# Fitting a minibinder to a bacterial PTS EIIA protein

The starting design is a 90-residue minibinder that rests its first and fourth helices, and a little of its third, against a bacterial PTS EIIA type-2 domain-containing protein.

Target: MKIDEILKKESVIPDLAGKNKPEVIKEMAQCLKKNNIIKNDQALFETLMEREKLGSTGIGENVAIPHGKSDEVTKIITVFARSLNGVDFESLDQKPVHFVCMVIAPAHSTGQHLKVLARISRLFKNQGLREGVLKSENSDAIYSILLEEDSKFI

Starting design: QSSYNRAVYKAIYDAIAEIEASDKGEEIDRDTLRKLVKDFNSKFKLPVNADTVIELLTAAADEDDGDDYVNISEALVVLLALVGELLEQQ

Predicted structure:
């Protein structure tokens, strides 16, 4: 499943205002509401925060992949956000997070969202991609770099 | 409960990070992954199916046609996501 199938250009936040996990997850859920992808951003925020309480999705390499299930979506959707200053996401490696990719799956998803999480993790293991995203001028440039690097995988 | 869940997550993260740091590269062999899952299942009483994890990893972005290795970052994320779903059911 390619990134362009699940990430819309308008769902790229070029610089997060949030400084910690709750603020970032709220900001990203609000992005989906602003773009008319979901109606209840508060419910999504609460779902994602409950998932984070089990264990942080900040997995190292300055990356976090918050995820959860929602009745409001019929297919997997994502939001990508960059933080130039870094976020305290309570990462498992105890380092700041600069790249957050939120993954929302239909309530009865049984495996497709796991493949998306795996693809995102593989993509952001690439240091050239991380550096390119940090140096990008705007959301359009970020989107283009993500799709270019994603095109190298089948 | 929440302290236990974090200990499970930390243990998985640390085990994968240690394998990666030993210069096994960006991949983990399937037999090592199976043993890791078996050990975590026993220690934490988790019903994770190692072959399901491997199947997901080989189907998601496989350019490595049926070799004995899977991507270590993908293994970490899939394991953590599956464990998270199991812990939510408690």

The binder's helix 1 meets target loops around Leu54 and Leu92, while helix 4 runs along the target helix bearing Leu117, Ser121 and Arg122. All structures and binding outcomes here are computed, not measured. Every swap is in the binder, made on the best design so far and kept only if the new design ranks better.

## Helix 4 and helix 1

What does glutamate in place of Leu80 do on helix 4?

Prediction: The design ranks far worse. Leucine grazes the target's Arg51, Ile59 and Leu92. Glutamate forms a salt bridge with Arg51, but binder Val77 loses Ile59. The bridge may not repay the cost of placing a charge beside nonpolar residues.

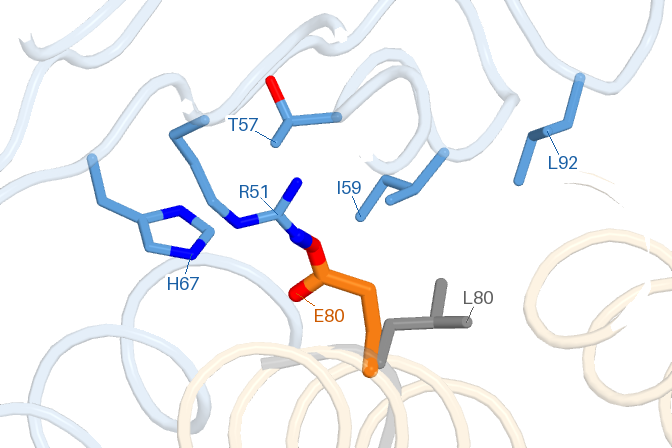
Glutamate (orange) in place of Leu80 (gray), with target Arg51, Ile59 and Leu92 in blue. Each close-up shows one of several predicted models, with close polar atoms joined by dashes; a bond that most other predictions lack is treated as absent in the text.

What about glutamate in place of neighboring Ala81?

Prediction: The ranking holds about level. Glutamate turns light contacts with target His67, Leu114 and Leu117 into packing, hydrogen-bonds to His67 and pairs with target Arg51. Losses elsewhere, including packing by binder Val77, may offset these gains.

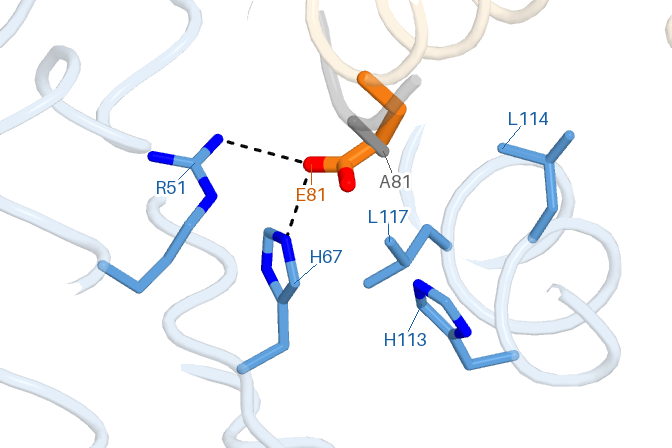
Glutamate in place of Ala81, with target Arg51, His67, Leu114 and Leu117.

How do aspartate in place of Tyr9 and lysine in place of Tyr13 fare on helix 1?

Prediction: They are predicted to destabilize the complex greatly. Tyr9 hydrogen-bonds to target Arg51 and covers Leu54 and Gly55, while Tyr13 rests on target Leu92 and Asp93. The variant cannot be placed reliably, so losing both rings is only a plausible cause.

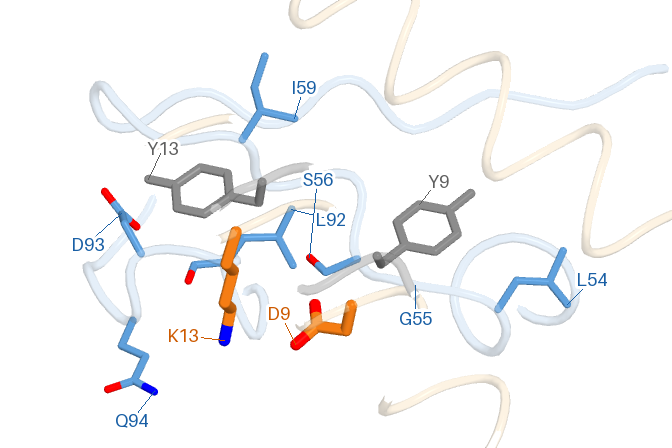
Aspartate in place of Tyr9 and lysine in place of Tyr13, overlaid on the earlier pose, with target Leu54 and Leu92.

What comes of glutamate in place of Leu80 with phenylalanine in place of Leu82?

Prediction: This pair ranks far worse. Leu82, also on helix 4, originally meets target Leu114, but the new arrangement is uncertain. The glutamate was costly alone and could account for the drop.

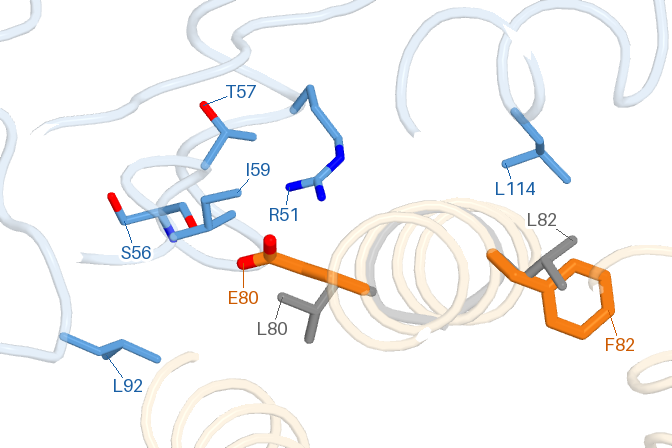
Glutamate in place of Leu80 and phenylalanine in place of Leu82, with target Arg51 and Leu114.

What does phenylalanine in place of Tyr13 do?

Prediction: It is predicted to stabilize the complex and is carried forward. The ring keeps target Leu92 and Asp93 and adds Ile59. Without its hydroxyl, it probably suits this largely nonpolar patch better.

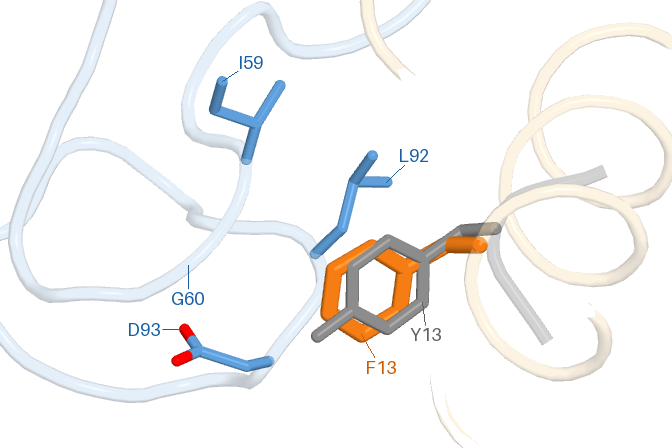
Phenylalanine in place of Tyr13, with target Ile59, Leu92 and Asp93.

How about histidine in place of Tyr9 and valine in place of Phe13?

Prediction: The result ranks far worse. Histidine trades the hydrogen bond to target Arg51 for bonds to the backbone of Gly55 and Ser56. Valine keeps target Leu92 but loses Ile59 and Asp93. Smaller side chains may cover these loops poorly, though neither swap is isolated.

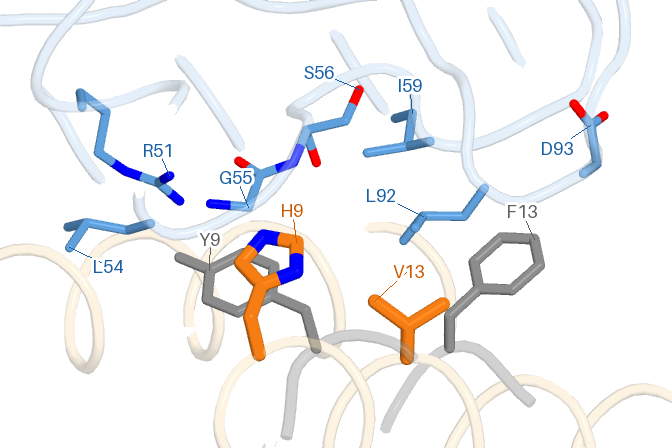
Histidine in place of Tyr9 and valine in place of Phe13, with target Gly55, Ser56 and Leu92.

## Along the target helix from Lys115 to Arg122

What happens with aspartate in place of Glu74 on helix 4?

Prediction: The swap is predicted to destabilize the complex sharply. Both acids contact target Ala118 and form a salt bridge with Arg122. However, binder Ser73 loses its hydrogen bond to target Ser121, and binder Tyr9 and Val77 lose some packing. The shorter acid may keep its bridge by shifting the binder.

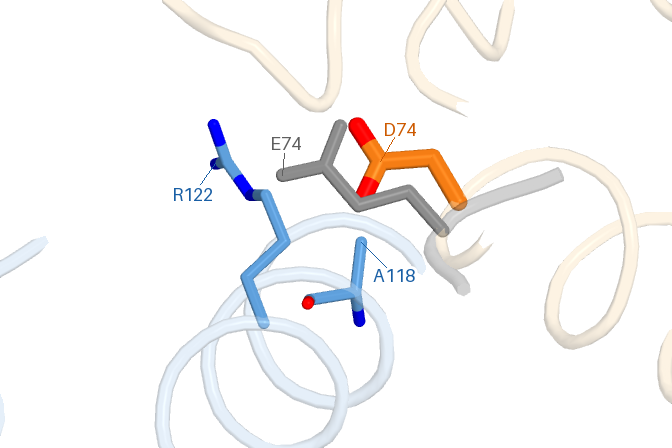
Aspartate in place of Glu74, with target Ala118 and Arg122.

What about tyrosine in place of Asn5 and alanine in place of Val77?

Prediction: Together they rank far worse. On helix 1, tyrosine settles against target Leu54, which asparagine only brushes. Alanine keeps target Leu117 but loses Ile59 and Ser121. A gap left by valine is a likely, unproven cause.

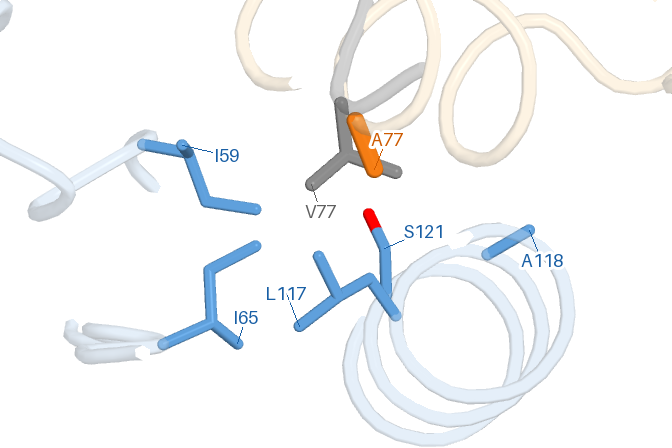
Alanine in place of Val77, with target Ile59, Leu117 and Ser121.

How do serine in place of Ala59 and glutamine in place of Asp62 fare?

Prediction: The design ranks better, and both swaps stay. On helix 3, serine hydrogen-bonds to target Lys115, which alanine scarcely reaches. In the binder's loop, glutamine gives up aspartate's contact with target Ile154. The new hydrogen bond may help, but the two effects cannot be separated.

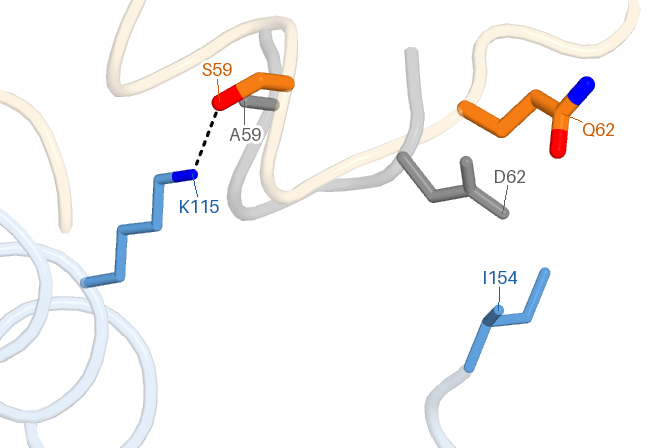
Serine in place of Ala59 and glutamine in place of Asp62, with target Lys115 and Ile154.

What does glutamine in place of Asn71 do on the binder's second strand?

Prediction: It ranks worse. Asparagine lies against target Arg122, whereas glutamine finds no lasting partner. The longer amide may fit this spot less well.

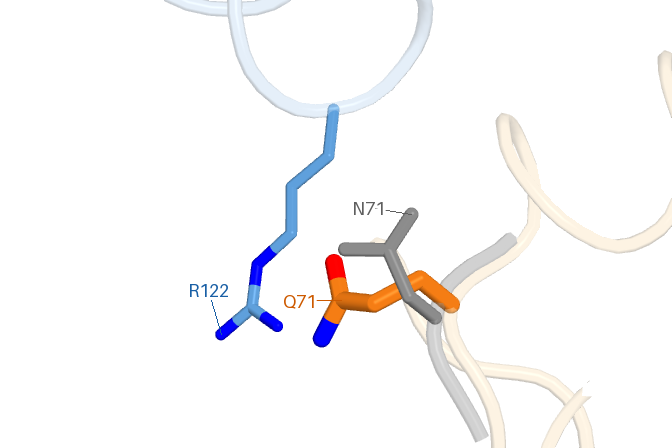
Glutamine in place of Asn71, with target Arg122.

## Across the target's loops and helix

What comes of isoleucine in place of Leu56 and lysine in place of Glu88?

Prediction: The pair is predicted to destabilize the complex. On helix 3, isoleucine keeps target Leu114 but loses Lys115. On helix 4, lysine loosens glutamate's contact with target Leu54. New salt bridges elsewhere apparently do not compensate.

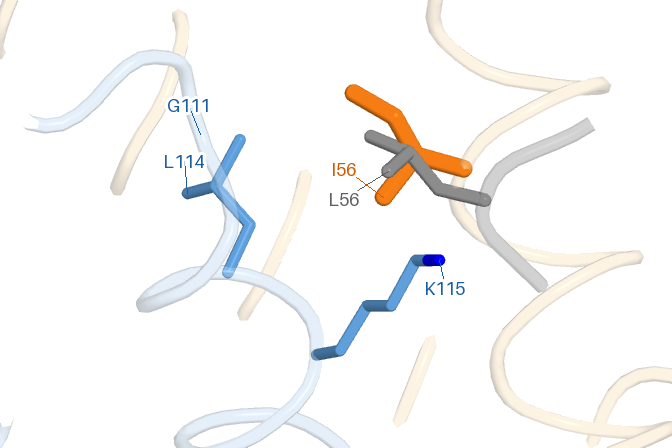
Isoleucine in place of Leu56, with target Leu114 and Lys115.

How about aspartate in place of both Tyr9 and Glu85?

Prediction: This design ranks far worse. Asp9 loses the hydrogen bond to target Arg51 and only skims the loops that tyrosine covers. On helix 4, Asp85 loses the hydrogen bond to target His113. Either replacement may be too short.

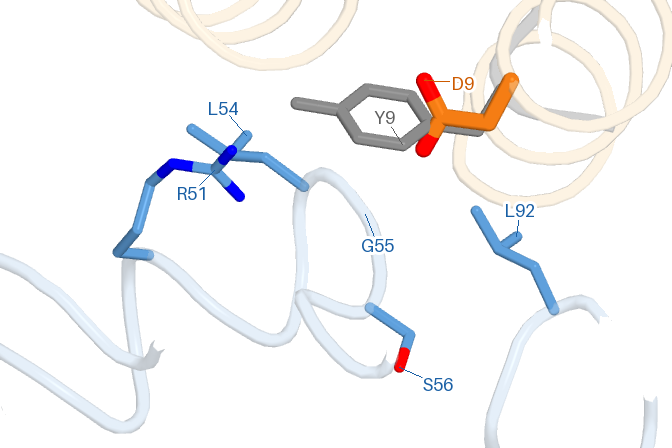
Aspartate in place of Tyr9, with target Arg51, Gly55 and Leu92.

What happens with glutamine in place of Glu26 and lysine in place of Ser59?

Prediction: They are predicted to destabilize the complex greatly. Loop position 26 has no persistent target contact before or after. Lysine loses serine's hydrogen bond to target Lys115 and brings like charges near each other, making it the likelier cause.

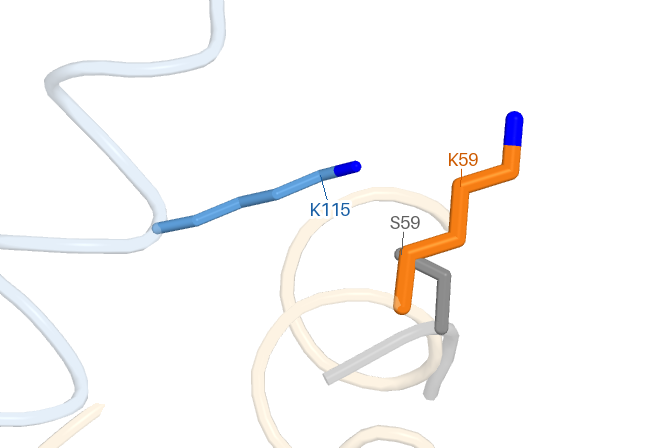
Lysine in place of Ser59, with target Lys115.

What about aspartate in place of Phe13 and arginine in place of Asn71?

Prediction: The combination ranks far worse. Phe13 normally covers target Ile59, Leu92 and Asp93, and Asn71 meets target Arg122. No dependable structure emerges, but lost ring packing and repulsion from Asp93 and Arg122 are possible reasons.

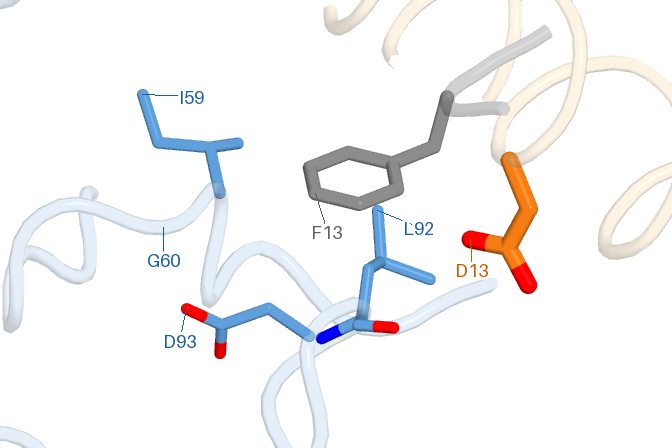
Aspartate in place of Phe13, overlaid on the earlier pose, with target Ile59, Leu92 and Asp93.

How do phenylalanine in place of Tyr9 and threonine in place of Leu82 fare?

Prediction: They are predicted to stabilize the complex, and both are kept. Phenylalanine gives up the hydrogen bond to target Arg51 and the Leu92 contact, lying instead against Arg51, Leu54 and Gly55. Binder Arg6 gains a backbone hydrogen bond with Leu54. Threonine eases away from target Leu114, so the ring may be responsible, though it is not tested alone.

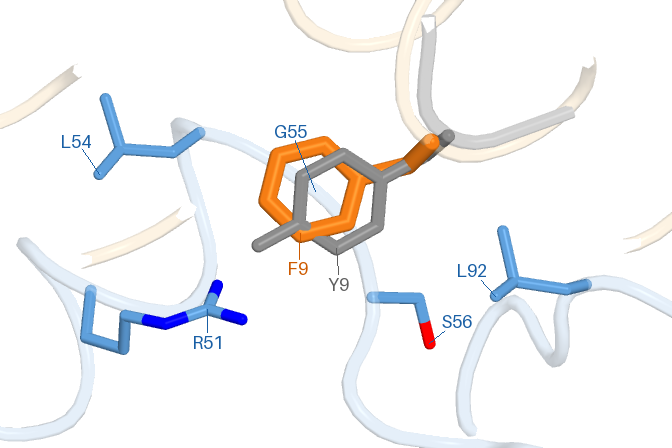
Phenylalanine in place of Tyr9, with target Arg51, Leu54 and Gly55.

What does isoleucine in place of Leu56 do by itself?

Prediction: The ranking is essentially unchanged, so leucine stays. Isoleucine again keeps target Leu114 and loses Lys115. This points to binder Lys88 as the earlier pair's problem, although the surrounding design has since changed.

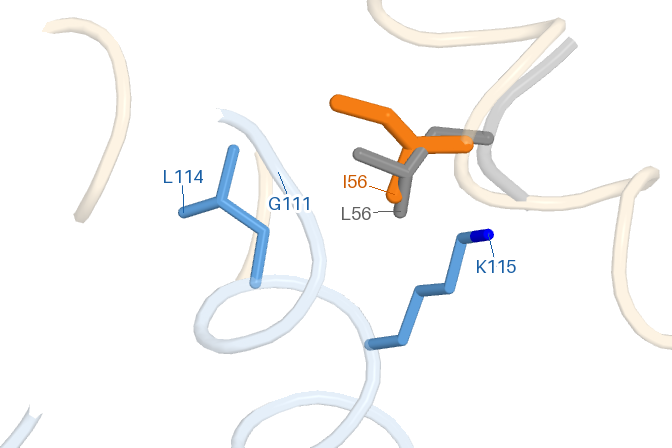
Isoleucine in place of Leu56, with target Gly111, Leu114 and Lys115.

What comes of aspartate in place of Asn71 and methionine in place of Glu74?

Prediction: The design ranks about the same, and neither swap is kept. Both positions still touch target Arg122, and methionine retains target Ala118, but the salt bridge disappears. Reach may matter more than charge at position 74, or the new aspartate may compensate.

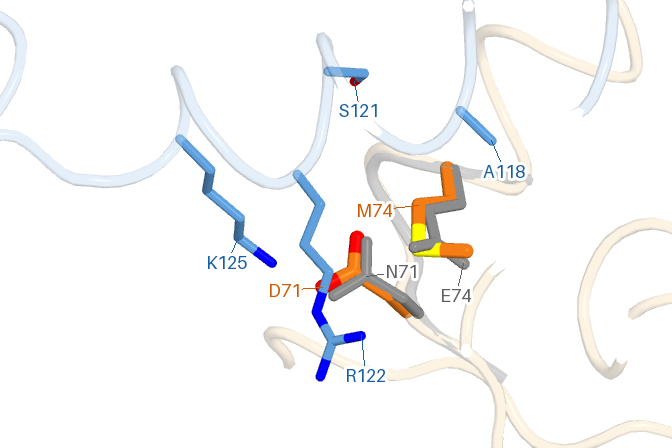
Aspartate in place of Asn71 and methionine in place of Glu74, with target Ala118 and Arg122.

## The whole interface

The best design overall ranks far better than the start and has a confidently predicted interface. It carries phenylalanine in place of both Tyr9 and Tyr13, serine in place of Ala59, glutamine in place of Asp62 and threonine in place of Leu82.

Final design: QSSYNRAVFKAIFDAIAEIEASDKGEEIDRDTLRKLVKDFNSKFKLPVNADTVIELLTSAAQEDDGDDYVNISEALVVLLATVGELLEQQ

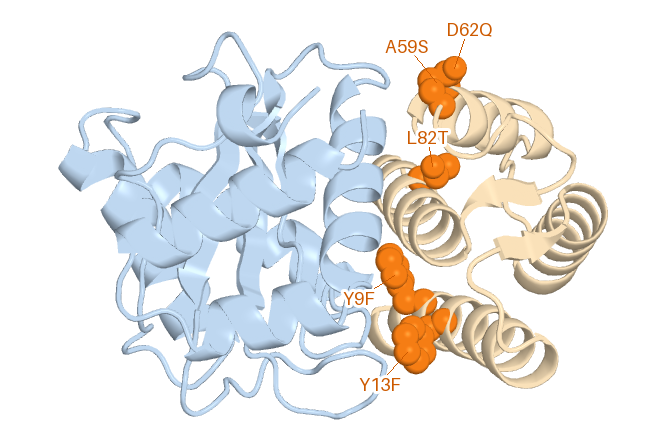
The final complex, with the target pale blue, the binder pale orange and side chains that differ from the start as orange spheres.

What does this target want from a binder?

The predictions favor aromatic rings at binder positions 9 and 13, with phenylalanines covering the target loops around Leu54, Ile59 and Leu92. On helix 4, they favor nonpolar Val77 and Leu80, a side chain at 74 as long as glutamate, and retaining Glu85 and Glu88. Compact polar residues suit binder positions 59 and 71, facing target Lys115 and Arg122. Several of these preferences rest on paired swaps and remain tentative.

They disfavor small or charged replacements for the rings, glutamate at 80, shorter side chains at 74 or 77, and lysine facing target Lys115. An added salt bridge is no guarantee of stronger predicted binding, particularly when existing packing is lost.